The starting design is a 77-residue minibinder that rests two helices and a loop against the zinc uptake regulation protein of Mycobacterium tuberculosis.

Target sequence: MSAAGVRSTRQRAAISTLLETLDDFRSAQELHDELRRRGENIGLTTVYRTLQSMASSGLVDTLHTDTGESVYRRCSEHHHHHLVCRSCGSTIEVGDHEVEAWAAEVATKHGFSDVSHTIEIFGTCSDCRS

Starting binder: SREERRRVLRDIVRDQAGRVRGMSDEEKMRRYRRFIQSARDDRDFFGDFRIDYEFRREDGRLVFVVFVDGEFLVEIR

This is the structural model for those sequences.
């Protein structure tokens, strides 16, 4: 393995380890800042490209914020989007194919191609309904 | 591959638009410059790239344009 490959493996491991300590979505900039605080000397673009690679391989969850910035979180072994109760925070993971089928149908209806999406759905769970 | 690495850089540059949304033009320029320097410093992945950029004004809006080896890569409006 080349010296660059060894560095890449260590950098991925450091980012993965950090993500495992967090419960919420964080931007690449926030993750970079935290890695630096912990003594990791990893460049900002390295953090970005590692997160994007992990996301496209299904190793992390990603979504876009209201400003369009990408944020990341450790995903479960099943790559699900989330249905979140506004009242109690109860979270149900939903399957990728259900969401992708809907997104593909919407995109096709409007003549779009090369579409992508990220989804978190907010509502009120059955326990919280009055 | 070189084409894959160009796509990675393009995607990361596009993400900066979301990060700097709502900032003043001066603040955006500072953050874009800092980001490009970070990309140039990523020698293992981009070390063979000559990364250049410019700022333009179009209809009073700041436009950020990035080039790799003299070839257009992406623009952010």
């Amino acid at each position: 393995m080349s010296a660059a490959g060894v560095r890449s493996t260590r950098q991925r491991a450091a980012i993965s380890t950090l993500l495992e300590t967090l419960d919420d979505f964080r931007s690449a900039q926030e993750l970079h800042d935290e890695l630096r605080r912990r003594g990791e000397n990893i460049g900002l673009t390295t953090v970005y490209r590692t997160l994007q690679s992990m996301a496209s391989s299904g190793l992390v969850d990603t979504l876009h914020t209201d400003t369009g910035e990408s944020v990341y979180r450790r995903c479960s072994e099943h790559h699900h989007h989330h249905l979140v109760c506004r009242s109690c925070g109860s979270t149900i993971e939903v399957g990728d194919h259900e969401v992708e089928a809907w997104a593909a149908e919407v995109a096709t209806k409007h003549g779009f191609s090369d579409v992508s999406h990220t989804i978190e759905i907010f509502g009120t769970c059955s326990d919280c309904r009055s | 591959s070189r084409e894959e690495r160009r796509r990675v850089l393009r995607d990361i540059v596009r993400d900066q638009a979301g990060r700097v949304r709502g900032m003043s033009d001066e603040e955006k320029m500072r953050r874009y410059r800092r980001f490009i320097q970070s990309a140039r410093d990523d020698r293992d992945f981009f070390g063979d790239f000559r990364i250049d950029y410019e700022f333009r004004r179009e209809d009073g809006r700041l436009v950020f344009v990035v080039f790799v080896d003299g070839e257009f890569l992406v623009e952010i409006r």

On the binder's first helix, Ile12, Asp15 and Gln16 gather around the target's Tyr48, while Gly18 and Arg21 reach target Thr67. The second helix meets target Thr45. In the binder's loop, Asp42 and Asp44 form salt bridges with target Arg49 and Arg7, respectively.

All structures and outcomes here come from computation, not experiment. Each candidate is built from and compared with the reference, the best design so far.

The first candidate changes glutamine 16 to methionine, phenylalanine 35 to leucine and aspartate 42 to glycine, and the predicted effect is strongly negative. Originally, Gln16 hydrogen-bonds to target Tyr48, Phe35 lies against target Thr45, and Asp42 engages target Thr45, Thr46 and Arg49. The altered binder cannot be placed reliably, and no single substitution can be blamed.

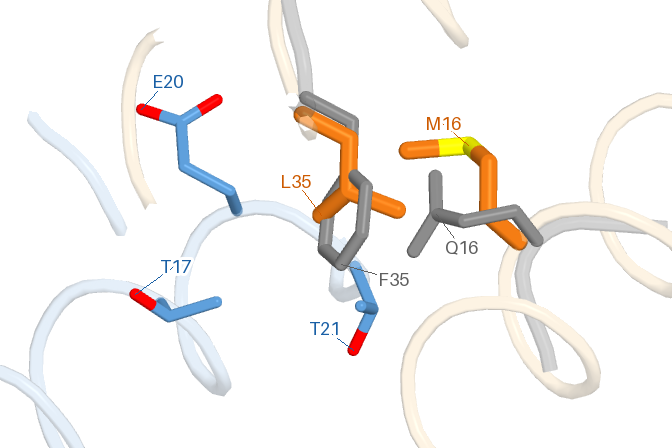
Phenylalanine 35 to leucine and glutamine 16 to methionine, with the old binder overlaid on the new pose, old side chains in gray, new ones in orange, and target Thr17, Glu20 and Thr21 in blue. Here and below, any dashes link polar atoms that lie close in one sampled model; the text goes by what most predictions agree on, which may be fewer bonds.

Changing arginine 19 to asparagine is expected to reduce affinity. The arginine lies along target Gln29 and Glu69. Asparagine may be too short to cover that surface, though the new pose is too uncertain to tell.

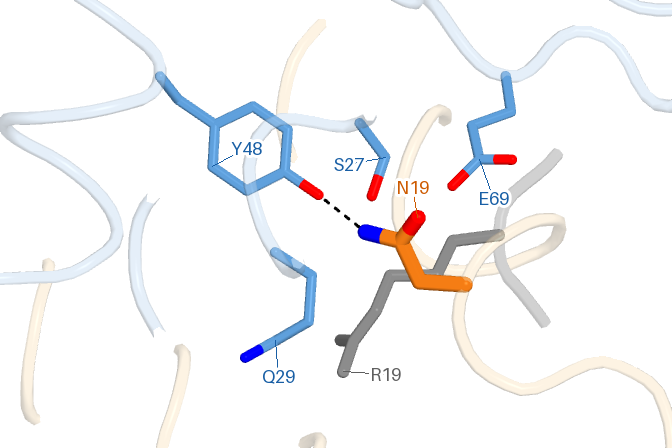
Arginine 19 to asparagine, with target Ser27, Gln29, Tyr48 and Glu69.

Next comes glutamine 16 to tyrosine, which outperforms the reference in silico by a wide margin. A hydrogen bond to target Tyr48 gives way to packing between the two tyrosines. Binder Ile12 and Ala39 also gain contact with target Thr45, and binder Phe35 with target Leu44, although binder Asp42 loses its hydrogen bond to Thr45. An aromatic ring probably suits this largely nonpolar patch better than an amide does. This candidate becomes the reference.

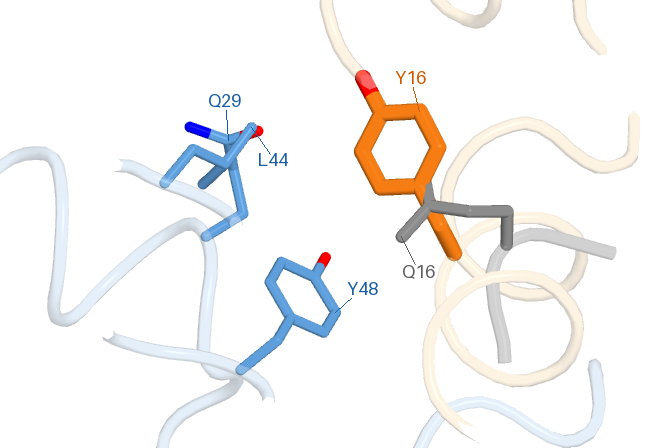
Glutamine 16 to tyrosine, with target Gln29, Leu44 and Tyr48.

A candidate combining arginine 19 to tyrosine, phenylalanine 35 to isoleucine and aspartate 44 to glutamate is predicted to be helpful. Tyr19 still covers target Gln29 and Glu69, without the salt bridge that arginine makes to Glu69 in the reference. Ile35 and Glu44 keep their predecessors' partners. The contacts do not single out a cause, and all three substitutions carry forward.

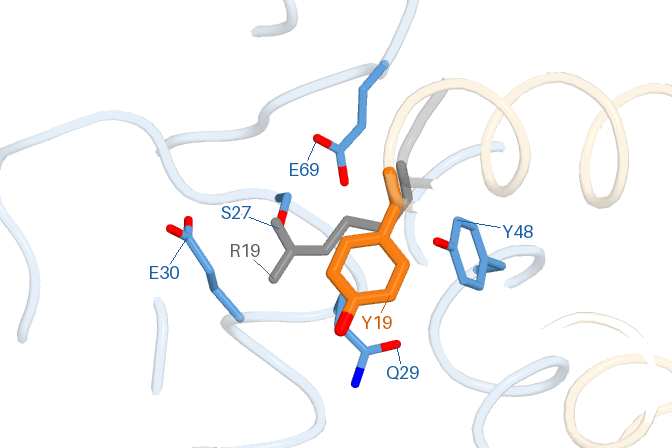
Arginine 19 to tyrosine, with target Ser27, Gln29, Glu30, Tyr48 and Glu69.

Switching arginine 34 to glutamate is predicted to be harmless, with no real gain. Neither side chain on the second helix makes lasting contact with the target, which probably explains why reversing the charge matters so little. The reference keeps its arginine.

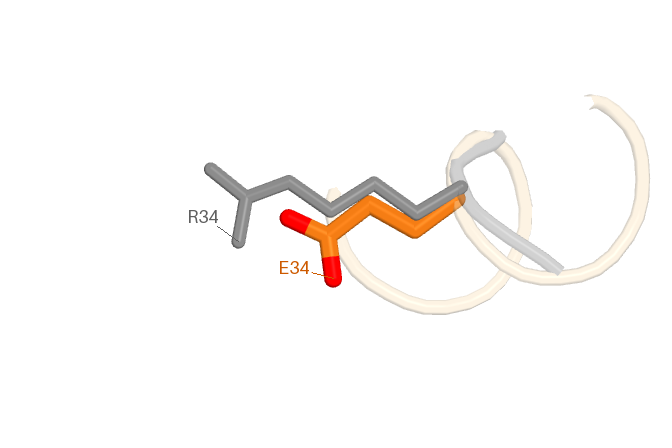
Arginine 34 to glutamate, with no target residue near enough to draw.

In the loop, aspartate 42 to glutamate underperforms in silico. Glutamate preserves the hydrogen bond to target Thr45 and the salt bridge with Arg49, and also touches Thr46. Elsewhere, however, binder Arg21 stops packing against target Thr67, and binder Ile35 against target Tyr48. Accommodating the longer side chain may shift the binder, so the same charge need not mean the same fit. Aspartate stays.

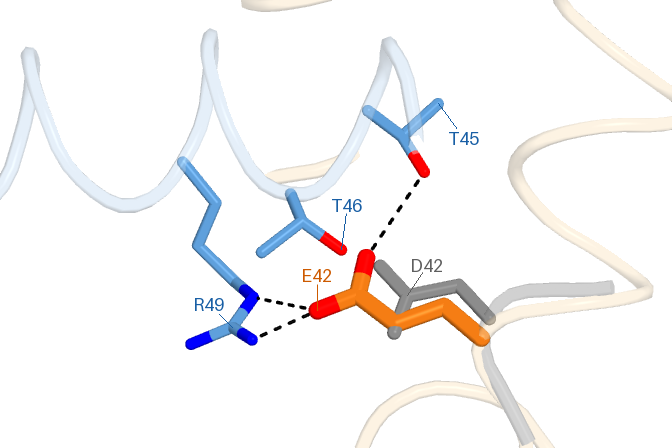
Aspartate 42 to glutamate, with target Thr45, Thr46 and Arg49.

Pairing glycine 18 to tyrosine with isoleucine 35 to methionine has a negative predicted effect. Where glycine offers a backbone hydrogen bond to target Thr67, tyrosine bonds to that residue's backbone and spreads over Thr67, Gly68 and Glu69. Meanwhile, Met35 keeps target Leu44 but loses Thr45 and Tyr48, and binder Asp15 loses contacts with target Ser70. Either substitution could be responsible, and neither is kept.

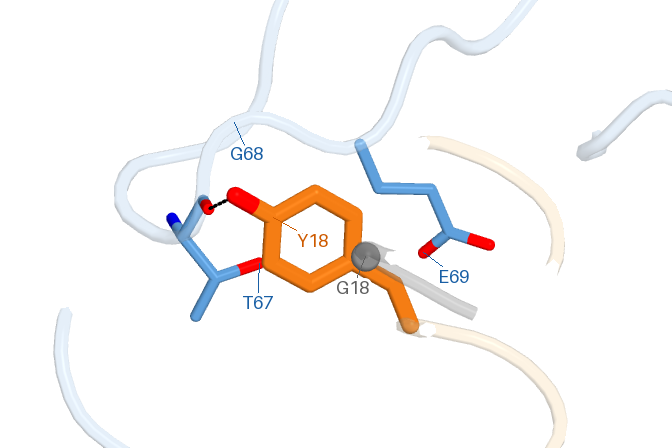
Glycine 18 to tyrosine, with target Thr67, Gly68 and Glu69.

On the second helix, alanine 39 to asparagine is predicted to be harmful. Alanine only grazes target Thr45, whereas asparagine hydrogen-bonds to it, but binder Ile12 and Ile35 both lose their contact with that threonine. The added polar bonding apparently fails to repay the lost packing, and alanine remains.

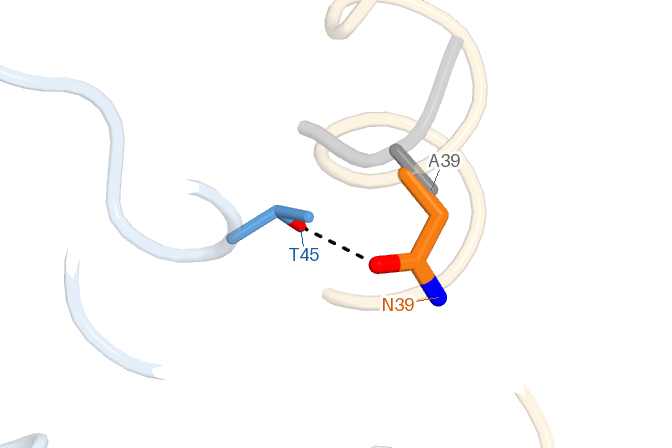
Alanine 39 to asparagine, with target Thr45.

Together, aspartate 11 to asparagine and glutamate 44 to aspartate are expected to enhance affinity slightly. Binder position 11 just brushes target Gln52 in both forms, and either acid at position 44 touches target Ala4 and pairs with Arg7. The contacts leave this small gain unexplained. Both substitutions enter the reference.

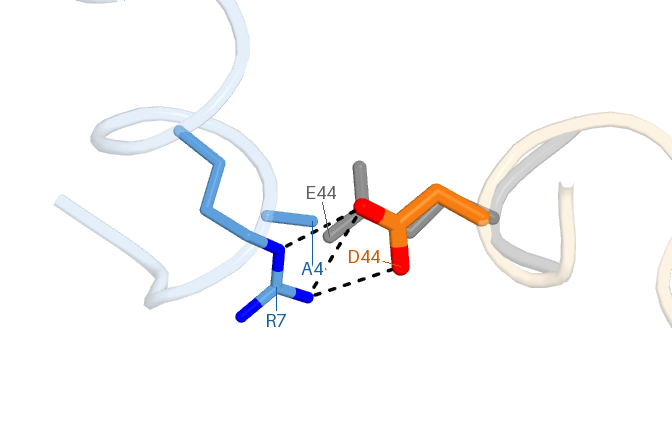
Glutamate 44 to aspartate, with target Ala4 and Arg7.

Changing aspartate 42 to glutamine is predicted to be very harmful. Glutamine still hydrogen-bonds to target Thr45 and adds contact with Thr46, but its neutral amide cannot form the salt bridge with Arg49. Glutamate, similar in length but charged, carries a smaller penalty against its own reference, suggesting that both charge and short reach matter here. The candidate is dropped.

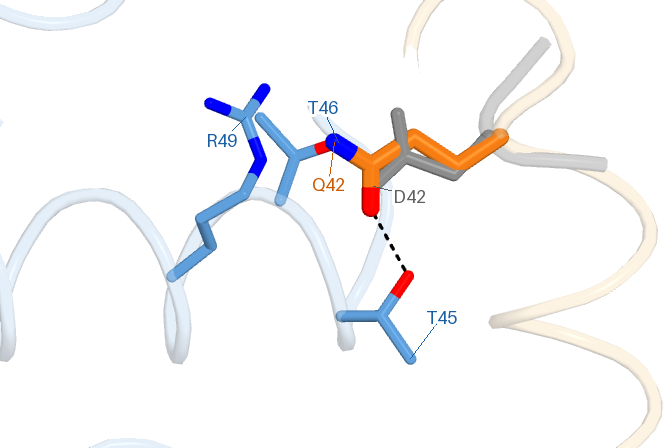
Aspartate 42 to glutamine, with target Thr45, Thr46 and Arg49.

For isoleucine 35 to phenylalanine, a return to the starting residue, the predicted effect is positive. Both side chains touch target Leu44, Thr45 and Tyr48. With the ring in place, binder Ser38 and Ala39 settle against target Thr45, and binder Phe46 against target Arg49, though binder Asp15 gives up some contacts. The larger ring may seat this part of the binder more snugly. This is the new reference.

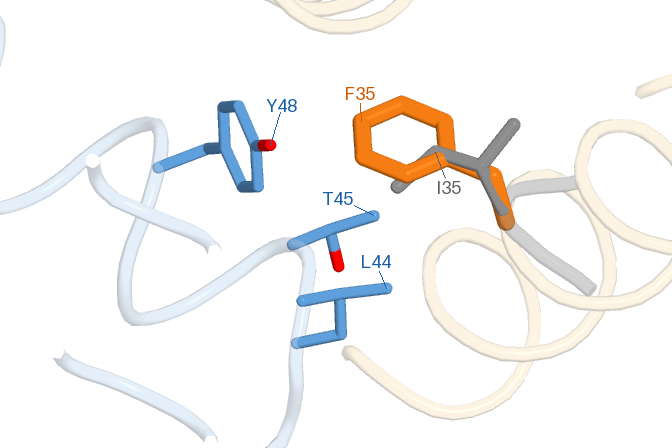
Isoleucine 35 to phenylalanine, with target Leu44, Thr45 and Tyr48.

The candidate with glycine 18 to valine and phenylalanine 46 to tryptophan underperforms in silico. Valine touches target Gly68 and Glu69 but lacks glycine's backbone hydrogen bond to Thr67, and nearby binder residues Asp15, Tyr19 and Arg21 each lose some packing. In the loop, tryptophan leans on target Arg49 as phenylalanine does. Crowding on the first helix is plausible, but the two effects cannot be separated. The reference stands.

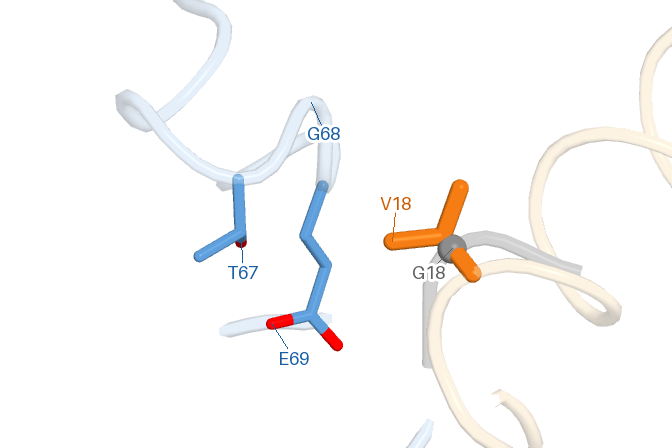
Glycine 18 to valine, with target Thr67, Gly68 and Glu69.

On its own, glycine 18 to tryptophan is expected to reduce affinity. The ring covers target Thr67, Gly68 and Glu69, yet the hydrogen bonds from binder positions 18 and 21 to Thr67 disappear, and binder Tyr19 parts from target Glu69. Every candidate with a side chain at position 18 fares worse, suggesting that glycine lets the helix approach the target's loop closely. Glycine is retained.

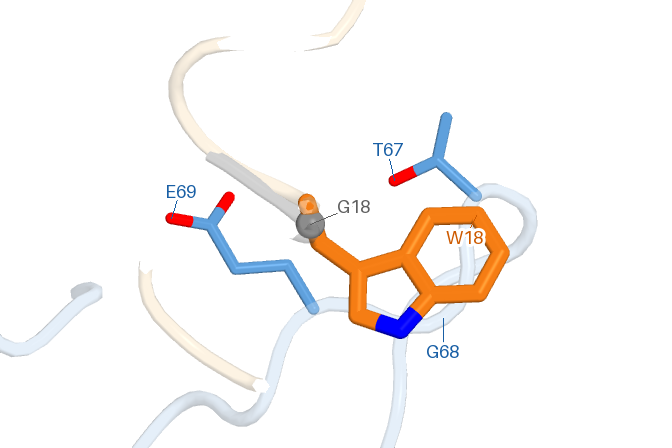
Glycine 18 to tryptophan, with target Thr67, Gly68 and Glu69.

With isoleucine 12 to histidine, the predicted effect is strongly negative. Isoleucine nestles among target Thr45, Tyr48 and Arg49, while histidine trades Arg49 for Leu44. Binder Tyr16 then loses target Tyr48, and binder Phe35 loses target Leu44. The flat, more polar side chain seems to disrupt the surrounding hydrophobic cluster, and the substitution is discarded.

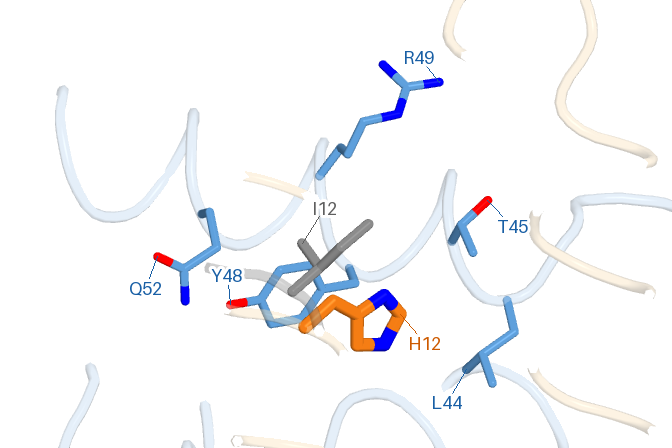
Isoleucine 12 to histidine, with target Leu44, Thr45, Tyr48, Arg49 and Gln52.

The best design overall is the candidate that restores Phe35. It differs from the start by aspartate 11 to asparagine, glutamine 16 to tyrosine and arginine 19 to tyrosine. It far outperforms the starting design in silico, and its interface is predicted with confidence.

Final binder: SREERRRVLRNIVRDYAGYVRGMSDEEKMRRYRRFIQSARDDRDFFGDFRIDYEFRREDGRLVFVVFVDGEFLVEIR

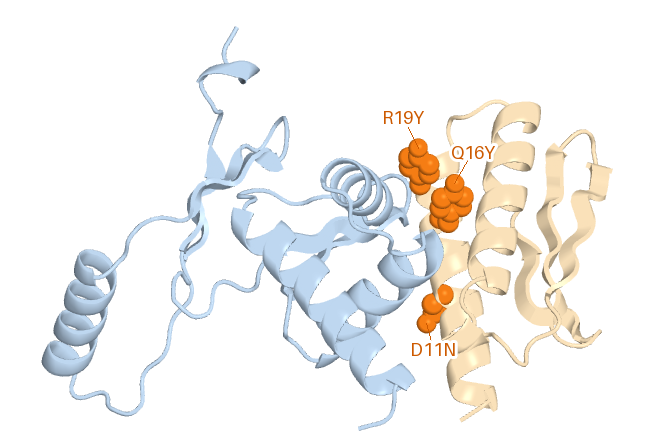
The final complex, with the target in pale blue, the binder in pale orange and side chains that differ from the start as orange spheres.

Against this target, the predictions favor a hydrophobic cluster over its Leu44, Thr45 and Tyr48, built from the binder's aliphatic Ile12 and aromatic Tyr16 and Phe35. Beside it, binder Ser38 supplies hydrogen bonds and a small Ala39 fits against target Thr45. In the binder's loop, they favor aspartate at 42 to pair with target Arg49, while either acid at 44 reaches target Arg7. On the first helix, glycine is preferred at 18, and tyrosine at 19 is compatible with target Gln29 and Glu69, though it is never tested alone.

The predictions argue against histidine at binder position 12, bulk at 18, asparagine at 19 or 39, and a longer side chain at 42, especially a neutral one. Several of those substitutions add local contacts while neighbors lose theirs, so each is best judged across the whole interface.